One phenylalanine stands out on the face of RelE considered here: it is the only aromatic residue in a patch otherwise crowded with lysines and arginines. RelE is a bacterial toxin that cuts messenger RNA on the ribosome, and the binder is a nanobody, a single antibody domain that reaches its target mainly through three loops, CDR1, CDR2 and CDR3. The structures and the verdicts below all come out of computer prediction; nothing here was measured in a laboratory.

Target, RelE toxin: MDVVLSKNATKQFNRLPKTEQSKIRKKLIILKEDPYSGKQLSGNLNGLFSFKTWPFRIIYEINKKKKRVEVSKIAHRQGAYRN

Starting nanobody: QVQLVESGGGLVQAGGSLRLSCAVSGRISSTYAAGWFRQAPGKEREFVATITGSGSDTLYADSVKGRFTISRDTAKNMVFLQMNSLKIEDTALYYCAVDDRDPGDFYYVWFAFEYWGQGTQVTVSS

Computed backbone of the complex, before any changes:
Amino acid sequence: MDVVLSKNATKQFNRLPKTEQSKIRKKLIILKEDPYSGKQLSGNLNGLFSFKTWPFRIIYEINKKKKRVEVSKIAHRQGAYRN
Amino acid sequence: QVQLVESGGGLVQAGGSLRLSCAVSGRISSTYAAGWFRQAPGKEREFVATITGSGSDTLYADSVKGRFTISRDTAKNMVFLQMNSLKIEDTALYYCAVDDRDPGDFYYVWFAFEYWGQGTQVTVSS
């Protein structure tokens, strides 16, 4: 399944130090192979998933129609669930 | 099935300009996403600029904002990178990449692009 990033998530990724980018890259490759590897969120975050890579979280959804993972945030765990 | 050929690289003095071209050939949709990436010796490949498949939106690395402009000519299947105010730290092998899976308003990171060119060397001297 393809993995694509929102504009915001792309900015967040590109601003990370290279060592953190490498860690996030490995997690995004896992999501390409198994989109359901993350924790499914609930409540007002229903339909979203969170994939941990300390100290960051990858927030994404699965678009079944387009057969892709759509990453909306790559953010520090304290801010990952805020708008 | 898709081939990319970069050109326009070379040696330029700091403060100068170059325009990189990427000729896209083969069986590809008219709405492919495109990007430019670069790799300096001993460093990992890094993001420079991307343009969405629709051509409506662009994104730049902070280090090149205001100096570099990505564009494309869909009728000629060409992708361009206009590089102005070049700095010594812009020295790298520059790659173009495309992806014809319609991403809409989303972006691919460099390792997710399906098709890559072989790169064109840009060397900025003092």

Residues are numbered sequentially along each chain, not by an antibody scheme. The lone aromatic is the target's F13, which sits on a helix. The same helical region supplies K7, K11, R15, K18 and R25, all positively charged, along with T10, N14 and L28. Beside it runs a strand with the greasy residues V4 and L5. Two acids, D2 and E70, are the exceptions to the positive charge. A binder therefore meets three kinds of surface: greasy, positive and, in two spots, negative.

The starting nanobody had no dependable predicted placement on RelE, so its contacts could not be read. Each trial below changed the best design so far, called the parent, and was judged against it.

### Trial 1: L59→Y

This replacement put a tyrosine where the parent had a leucine, in CDR2 of the binder. It underperformed the parent in silico, and the leucine stayed. Tyrosine is larger than leucine, aromatic, and carries a polar hydroxyl. Neither version was placed reliably against the target, however, so no contact is available to explain the result.

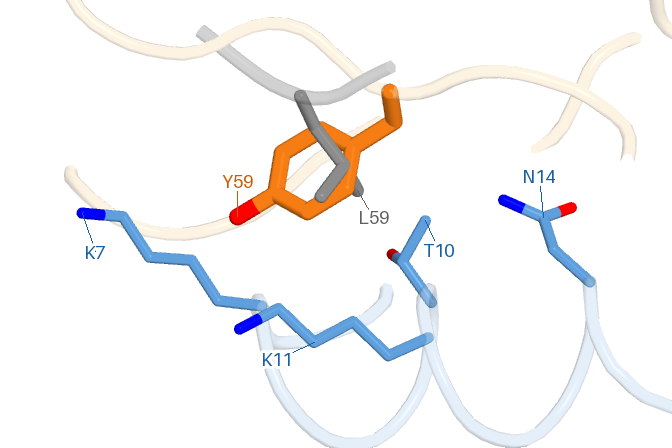
Close-up of L59→Y, with the old side chain in gray, the new one in orange, and the target's K7, T10, K11 and N14 in blue. Throughout, dashed lines are the polar contacts of just the one model drawn; some don't hold up in repeat predictions, and the text doesn't count them.

### Trial 2: D57→E/Y107→Q/F111→Y

Three binder positions changed together: D57 in CDR2, and Y107 and F111 in CDR3. The set was predicted to be damaging, and the parent was kept. D57→E preserved the negative charge on a longer side chain, Y107→Q removed an aromatic ring, and F111→Y kept the ring but added a hydroxyl. With the binder's position still uncertain before and after, the loss can't be pinned on any one of them.

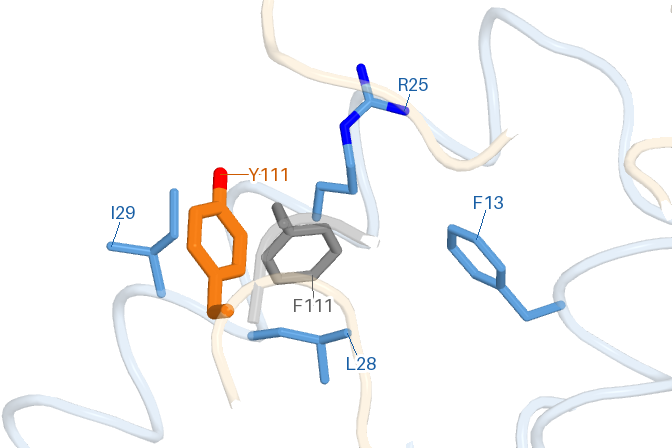
Close-up of F111→Y, with the target's F13, R25, L28 and I29 drawn.

### Trial 3: D57→A/T58→R/F106→Y

Here two neighbors in CDR2 and one residue in CDR3 were replaced. The combination came out behind in the prediction, so none of it was carried forward. D57→A removed a negative charge and T58→R added a positive one, which together shifted the loop's charge toward that of the target's many lysines and arginines. That may have counted against the set, but this is only an inference: there was no trustworthy placement to check it against, and F106→Y changed at the same time.

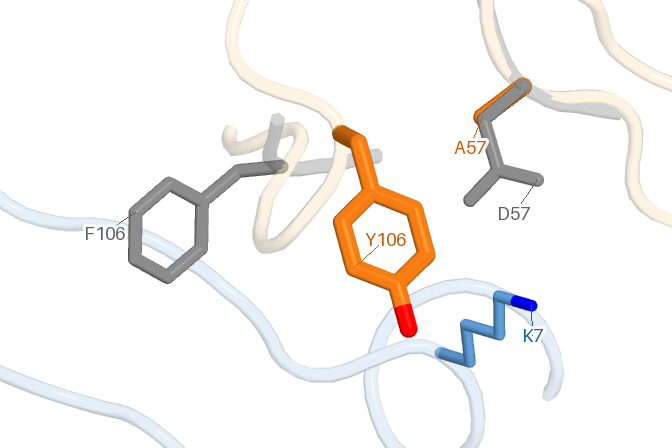
Close-up of F106→Y and D57→A, the old binder laid onto the new pose, with the target's K7 drawn.

### Trial 4: F111→R

This replacement exchanged a CDR3 phenylalanine for an arginine. It was expected to reduce affinity, and the parent remained in place. The change traded an uncharged aromatic ring for a long, positively charged chain. A possible reason is the loss of the ring's greasy surface, though the model gave no reliable contacts for either residue.

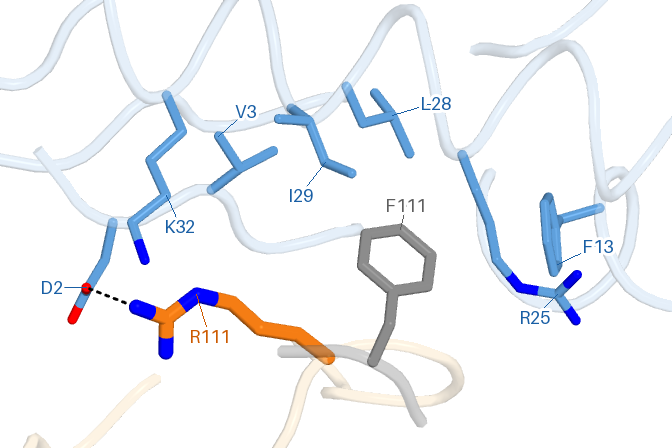
Close-up of F111→R, with target residues including F13, R25, L28 and I29 drawn.

### Trial 5: F106→G

At position 106, also in CDR3, phenylalanine gave way to glycine. The replacement was predicted to destabilize the complex, and it was dropped. Glycine has no side chain beyond a hydrogen, so whatever the ring could offer was gone, and the loop also became more flexible. Either could matter, but the contacts were as unreadable as before.

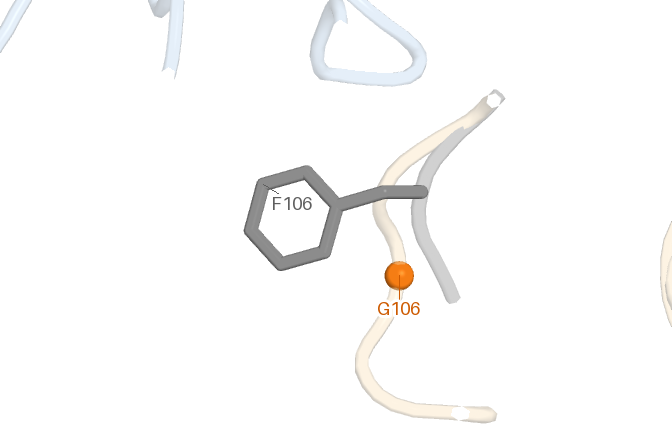
Close-up of F106→G, the old binder laid onto the new pose, with no target residue close enough to be drawn.

### Trial 6: R101→Y/P103→I/Y107→R

Three CDR3 residues changed at once. The variant underperformed in silico, leaving the parent as it was. R101→Y removed a positive charge, Y107→R introduced one while removing a ring, and P103→I replaced a rigid residue with a greasy, branched one. Such different changes could easily pull in different directions. With no settled placement, their separate effects stayed hidden.

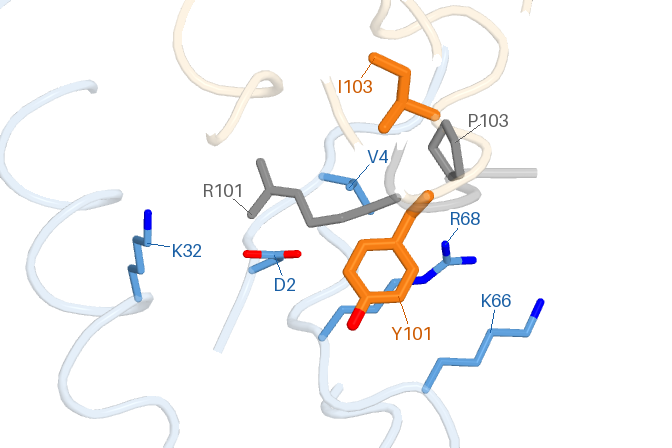
Close-up of R101→Y and P103→I, with target residues including D2, V4, K66 and R68 drawn.

### Trial 7: V109→L

Position 109 lies deep in the CDR3 sequence, and the replacement lengthened its side chain by one carbon. It came out far ahead in the prediction and became the new parent. The binder now had a confident predicted placement, with L109 resting against the target's L5 and F13. No earlier contact was available for V109, so the comparison is one-sided. Still, a larger greasy side chain is a sensible match for two greasy neighbors, and that probably contributed.

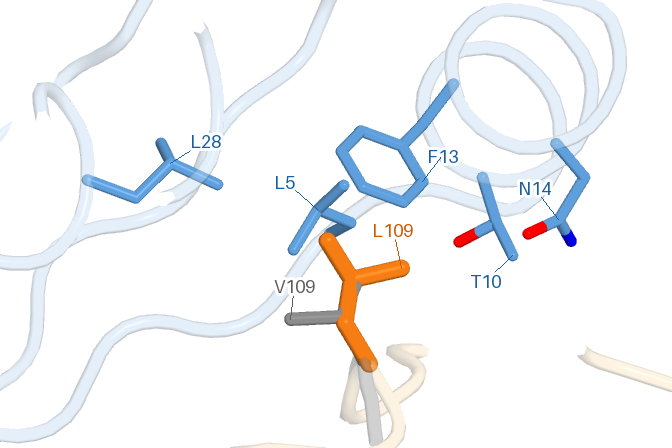
Close-up of V109→L, with the target's L5, T10, F13, N14 and L28 drawn.

### Trial 8: L59→Q/L109→Y/W110→F

One CDR2 residue and two adjacent CDR3 residues were replaced together. The result was predicted to be strongly damaging, and the parent was retained. In the parent, L59 lay against the target's K7, T10 and K11, L109 against L5 and F13, and W110 against R25. In the variant the confident placement vanished, and those contacts went with it. All three replacements altered a residue that had been touching the target, so this trial alone can't divide the blame.

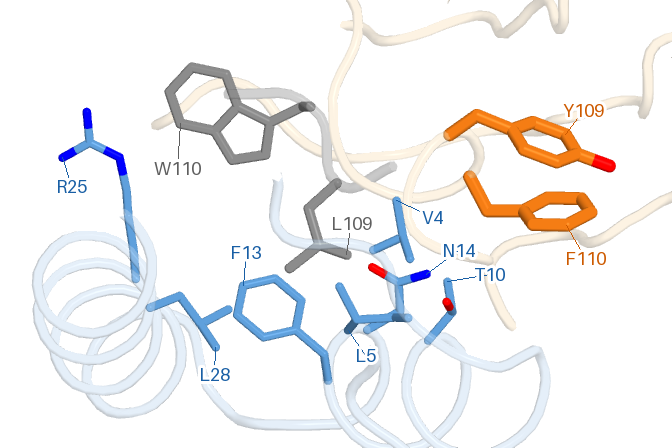
Close-up of L109→Y and W110→F, the variant laid onto the earlier design's pose, with target residues including L5, F13, R25 and L28 drawn.

### Trial 9: L109→H

This trial changed position 109 alone, from leucine to histidine. It fell far behind the parent in silico and was not kept. L109's contacts with the target's L5 and F13 disappeared along with the reliable placement. Histidine is polar, and a likely reason for the drop is that it suits this greasy spot poorly. The trial also shows that disturbing position 109 can be enough, by itself, to undo the predicted complex.

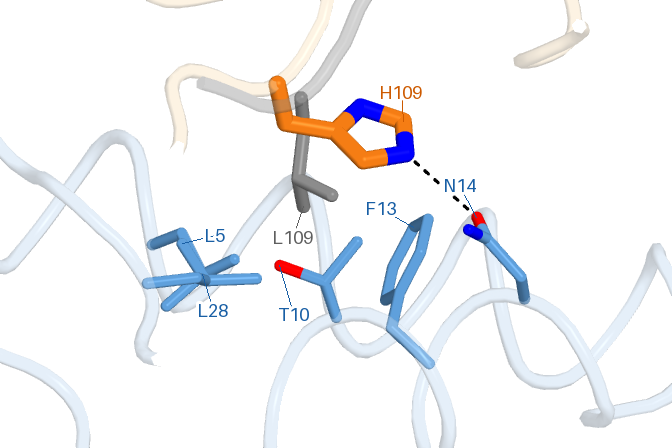
Close-up of L109→H, with the target's L5, T10, F13, N14 and L28 drawn.

### Trial 10: F106→Y

Tyrosine replaced phenylalanine at CDR3 position 106, this time with nothing else changed. The replacement was predicted to be tolerated, with no real difference from the parent, which stayed. The ring kept its contacts with the target's V4, L5, S6 and E70, and the new residue added a hydrogen bond to E70. Elsewhere, the backbone of the binder's T58 gained a hydrogen bond to K7. The prediction gave no clear credit for either addition, perhaps because most of the contact was already there.

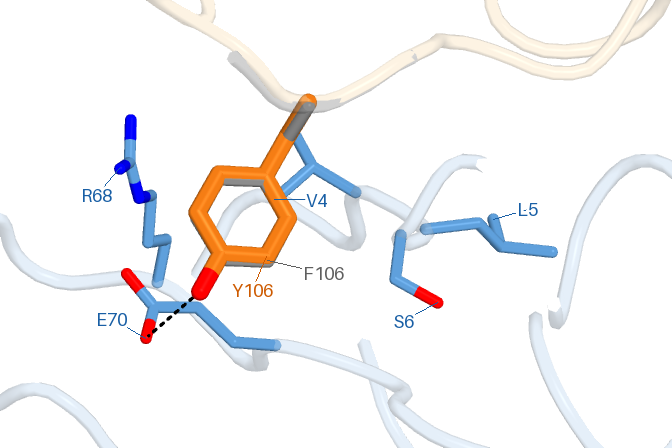
Close-up of F106→Y, with the target's V4, L5, S6, R68 and E70 drawn.

### Trial 11: F111→E

Glutamate took the place of phenylalanine at position 111. The variant was expected to reduce affinity, and the parent was kept. F111 had touched the target's R25 and L28; E111 held on to R25, now through a salt bridge, but lost L28. Among smaller shifts, the binder's R101 lost its contact with D2 and Y107 its contact with T10, while Y108 gained one with D2. On paper, an acid facing an arginine looks attractive. The likely lesson is that the new charge pair did not repay the loss of the greasy ring.

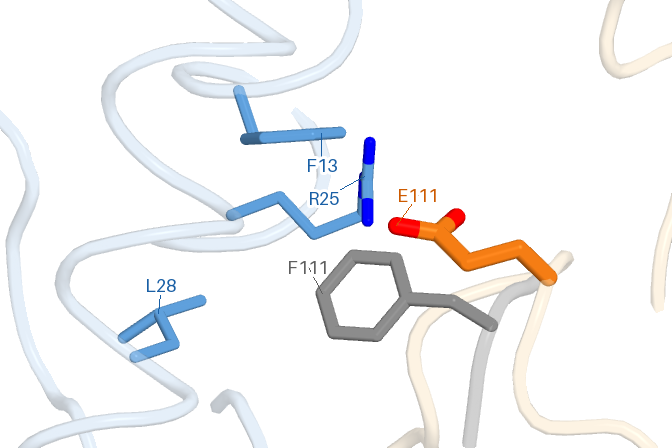
Close-up of F111→E, with the target's F13, R25 and L28 drawn.

### Trial 12: P103→I

This CDR3 replacement, seen earlier only in company, was now tried alone. It outperformed the parent in silico and was carried forward. P103 had made only marginal contact with the target's V4 and R68, whereas I103 settled properly against V4. Nearby, Y108 gained contact with D2 as R101 lost it. Isoleucine offers more flexible greasy surface than proline, which plausibly suits a valine neighbor.

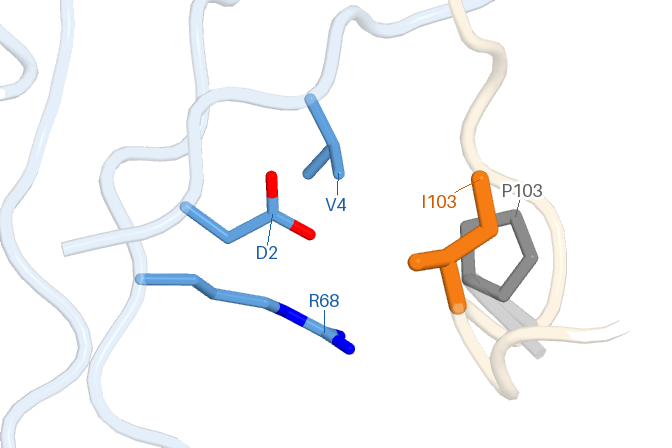
Close-up of P103→I, with the target's D2, V4 and R68 drawn.

### Trial 13: A33→Q

The replacement swapped a small alanine in CDR1 for a longer, polar glutamine. It was predicted to be advantageous, and the new parent included it. Neither A33 nor Q33 made a lasting contact with the target, so the interface does not explain the gain. An indirect effect within the nanobody is possible, but nothing in the contacts demonstrates one.

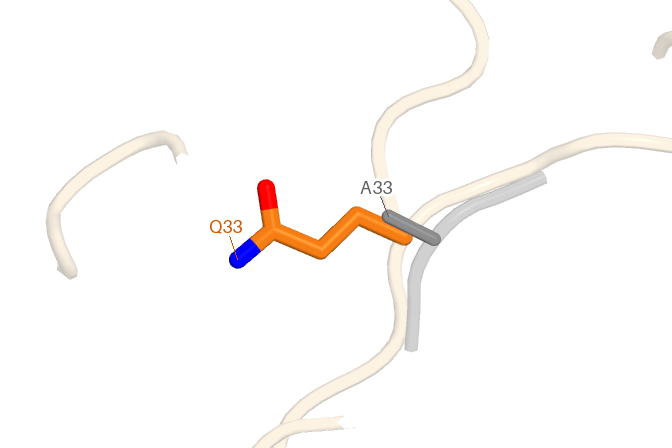
Close-up of A33→Q, with no target residue close enough to be drawn.

### Trial 14: L59→E/I103→F/F106→L

Three residues that touched the target were replaced together, one in CDR2 and two in CDR3. The set was predicted to destabilize the complex severely, and the parent stood. L59 had covered K7, T10 and K11; I103 had met V4; F106 had reached V4, L5, S6, R68 and E70. None of these contacts survived in a dependable placement. L59→E gave up greasy surface for charge and F106→L gave up a ring, but the trial cannot say which replacement did the harm.

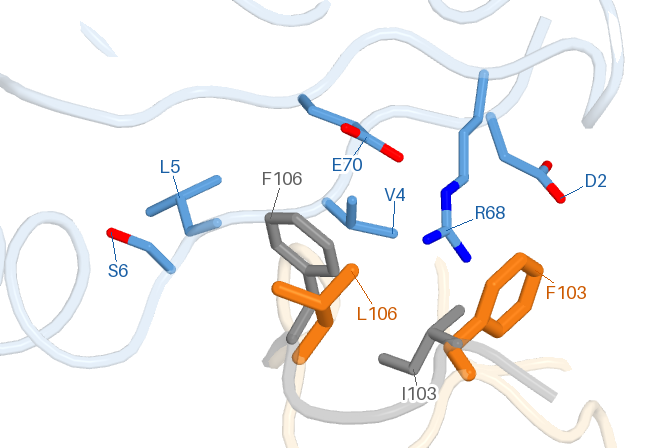
Close-up of F106→L and I103→F, with target residues including V4, L5, R68 and E70 drawn.

### Trial 15: F106→Y

The same replacement as in trial 10 was tested again, now on the improved parent. The prediction called it neutral once more, and phenylalanine stayed. Y106 kept every contact F106 had made, with V4, L5, S6, R68 and E70, and again added a hydrogen bond to E70. As before, the extra polar contact brought no clear predicted gain by itself.

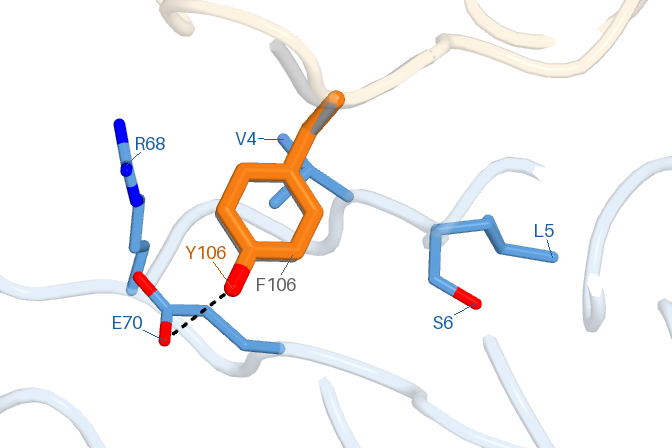
Close-up of F106→Y on the later parent, with the target's V4, L5, S6, R68 and E70 drawn.

### Trial 16: T52→N/D57→S/F106→Y

Two CDR2 replacements accompanied the tyrosine at 106. Together they were expected to enhance affinity, and all three entered the new parent. Y106 again kept its broad contact and gained the hydrogen bond to E70. D57 had formed a salt bridge with the target's K7; S57 gave that up but still touched the lysine. Position 52 had no lasting contact before or after, and Y107 lost its contact with S6. Since F106→Y had been neutral alone, the gain may depend on the CDR2 changes or on the combination, and the contacts do not settle which.

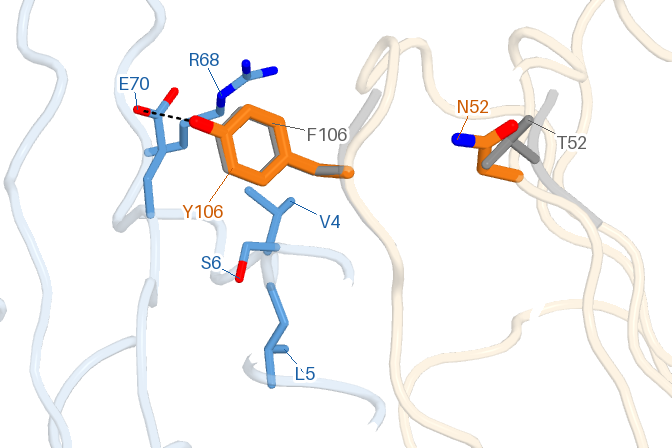
Close-up of F106→Y and T52→N, with the target's V4, L5, S6, R68 and E70 drawn.

### Trial 17: Y108→K

Lysine replaced tyrosine at CDR3 position 108. The variant came out behind in the prediction, and the parent kept its tyrosine. Y108 had made a hydrogen bond to the target's D2 and lain against both D2 and V4. K108 formed a salt bridge with D2 and still touched V4. Meanwhile L109 lost its contact with T10, and S57 exchanged its looser contact with K7 for a hydrogen bond. The opposite charge suited D2, so a fair inference is that the aromatic surface of tyrosine was worth more here.

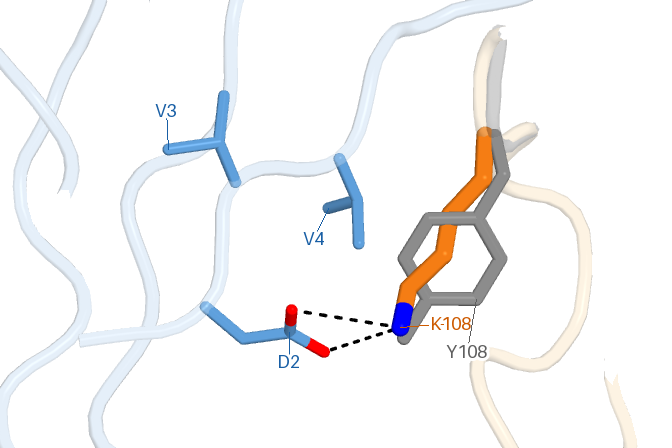
Close-up of Y108→K, with the target's D2, V3 and V4 drawn.

### Trial 18: Y107→F

This replacement removed only the hydroxyl from the tyrosine at CDR3 position 107. It was predicted to be tolerated, level with the parent, which was left unchanged. Both residues kept a backbone-to-backbone hydrogen bond with the target's L5 and contact with K7 and T10, and F107 also touched S6. Elsewhere, R101 lost its salt bridge with D2. The hydroxyl probably contributes little, since the ring and the backbone bond remained.

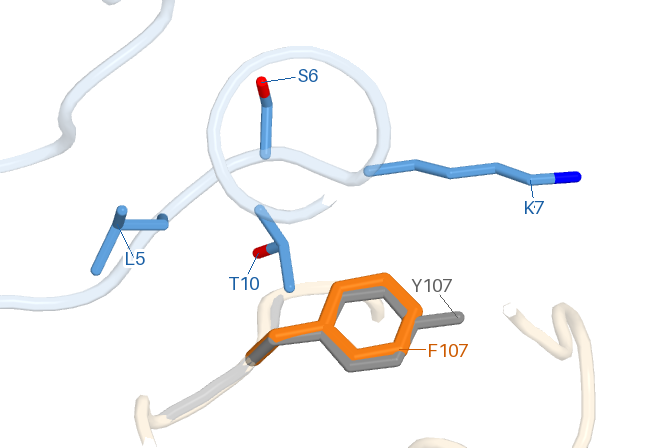
Close-up of Y107→F, with the target's L5, S6, K7 and T10 drawn.

### What this target wants from a binder

The overall best design was the parent that emerged from trial 16, carrying A33→Q, T52→N, D57→S, P103→I, F106→Y and V109→L. It is predicted to be far better than the starting nanobody.

Final nanobody: QVQLVESGGGLVQAGGSLRLSCAVSGRISSTYQAGWFRQAPGKEREFVATINGSGSSTLYADSVKGRFTISRDTAKNMVFLQMNSLKIEDTALYYCAVDDRDIGDYYYLWFAFEYWGQGTQVTVSS

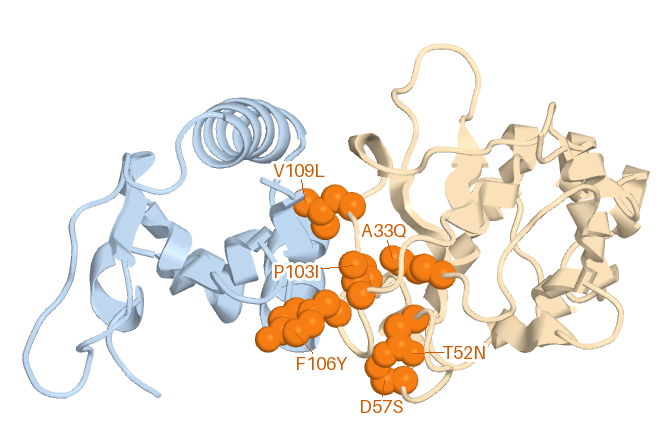
The whole final complex, with the target in pale blue, the binder in pale orange, and the side chains that differ from the start shown as orange spheres.

The predictions favor a CDR3 that covers the greasy part of RelE first. Position 109 matters most clearly: leucine there meets the target's L5, T10 and F13, and changing it to histidine alone undid the predicted complex. Position 103 favors a greasy side chain against V4, with isoleucine ahead of proline when tested singly. Position 111 favors phenylalanine, which lies against F13 and R25 in the final design. Arginine and glutamate both did worse there, and tyrosine was tried only alongside other changes.

Aromatic residues suit the neighboring positions. At 106, phenylalanine and tyrosine were predicted to be equivalent when swapped alone, so the ring seems to matter more than the bond to E70. Glycine did worse, although before the binder had a settled placement. At 108, tyrosine is favored over lysine, even next to the acidic D2. At 107, tyrosine and phenylalanine look interchangeable, while the polar replacements were tested only in losing combinations.

In CDR2, leucine at 59 covers K7, T10 and K11 and is worth keeping. Tyrosine alone did worse, and glutamine and glutamate appeared only in sets that failed badly. Serine at 57 still touches K7, and its place in a winning set suggests that the salt bridge from aspartate is not essential. Around the edges, R101 pairs with D2, D62 with R15, the backbone of R45 bonds to K18, and F47 rests against N14. These contacts are reasonable to preserve, though none was tested alone.

The main thing to avoid is giving up greasy or aromatic surface for charge simply because an opposite charge lies nearby. Both single trials that did so, at 111 and 108, gained a salt bridge and still lost ground. A33→Q adds a caution of its own: a replacement can be predicted to help without touching the target, so contacts are a guide to this interface rather than a full account of it.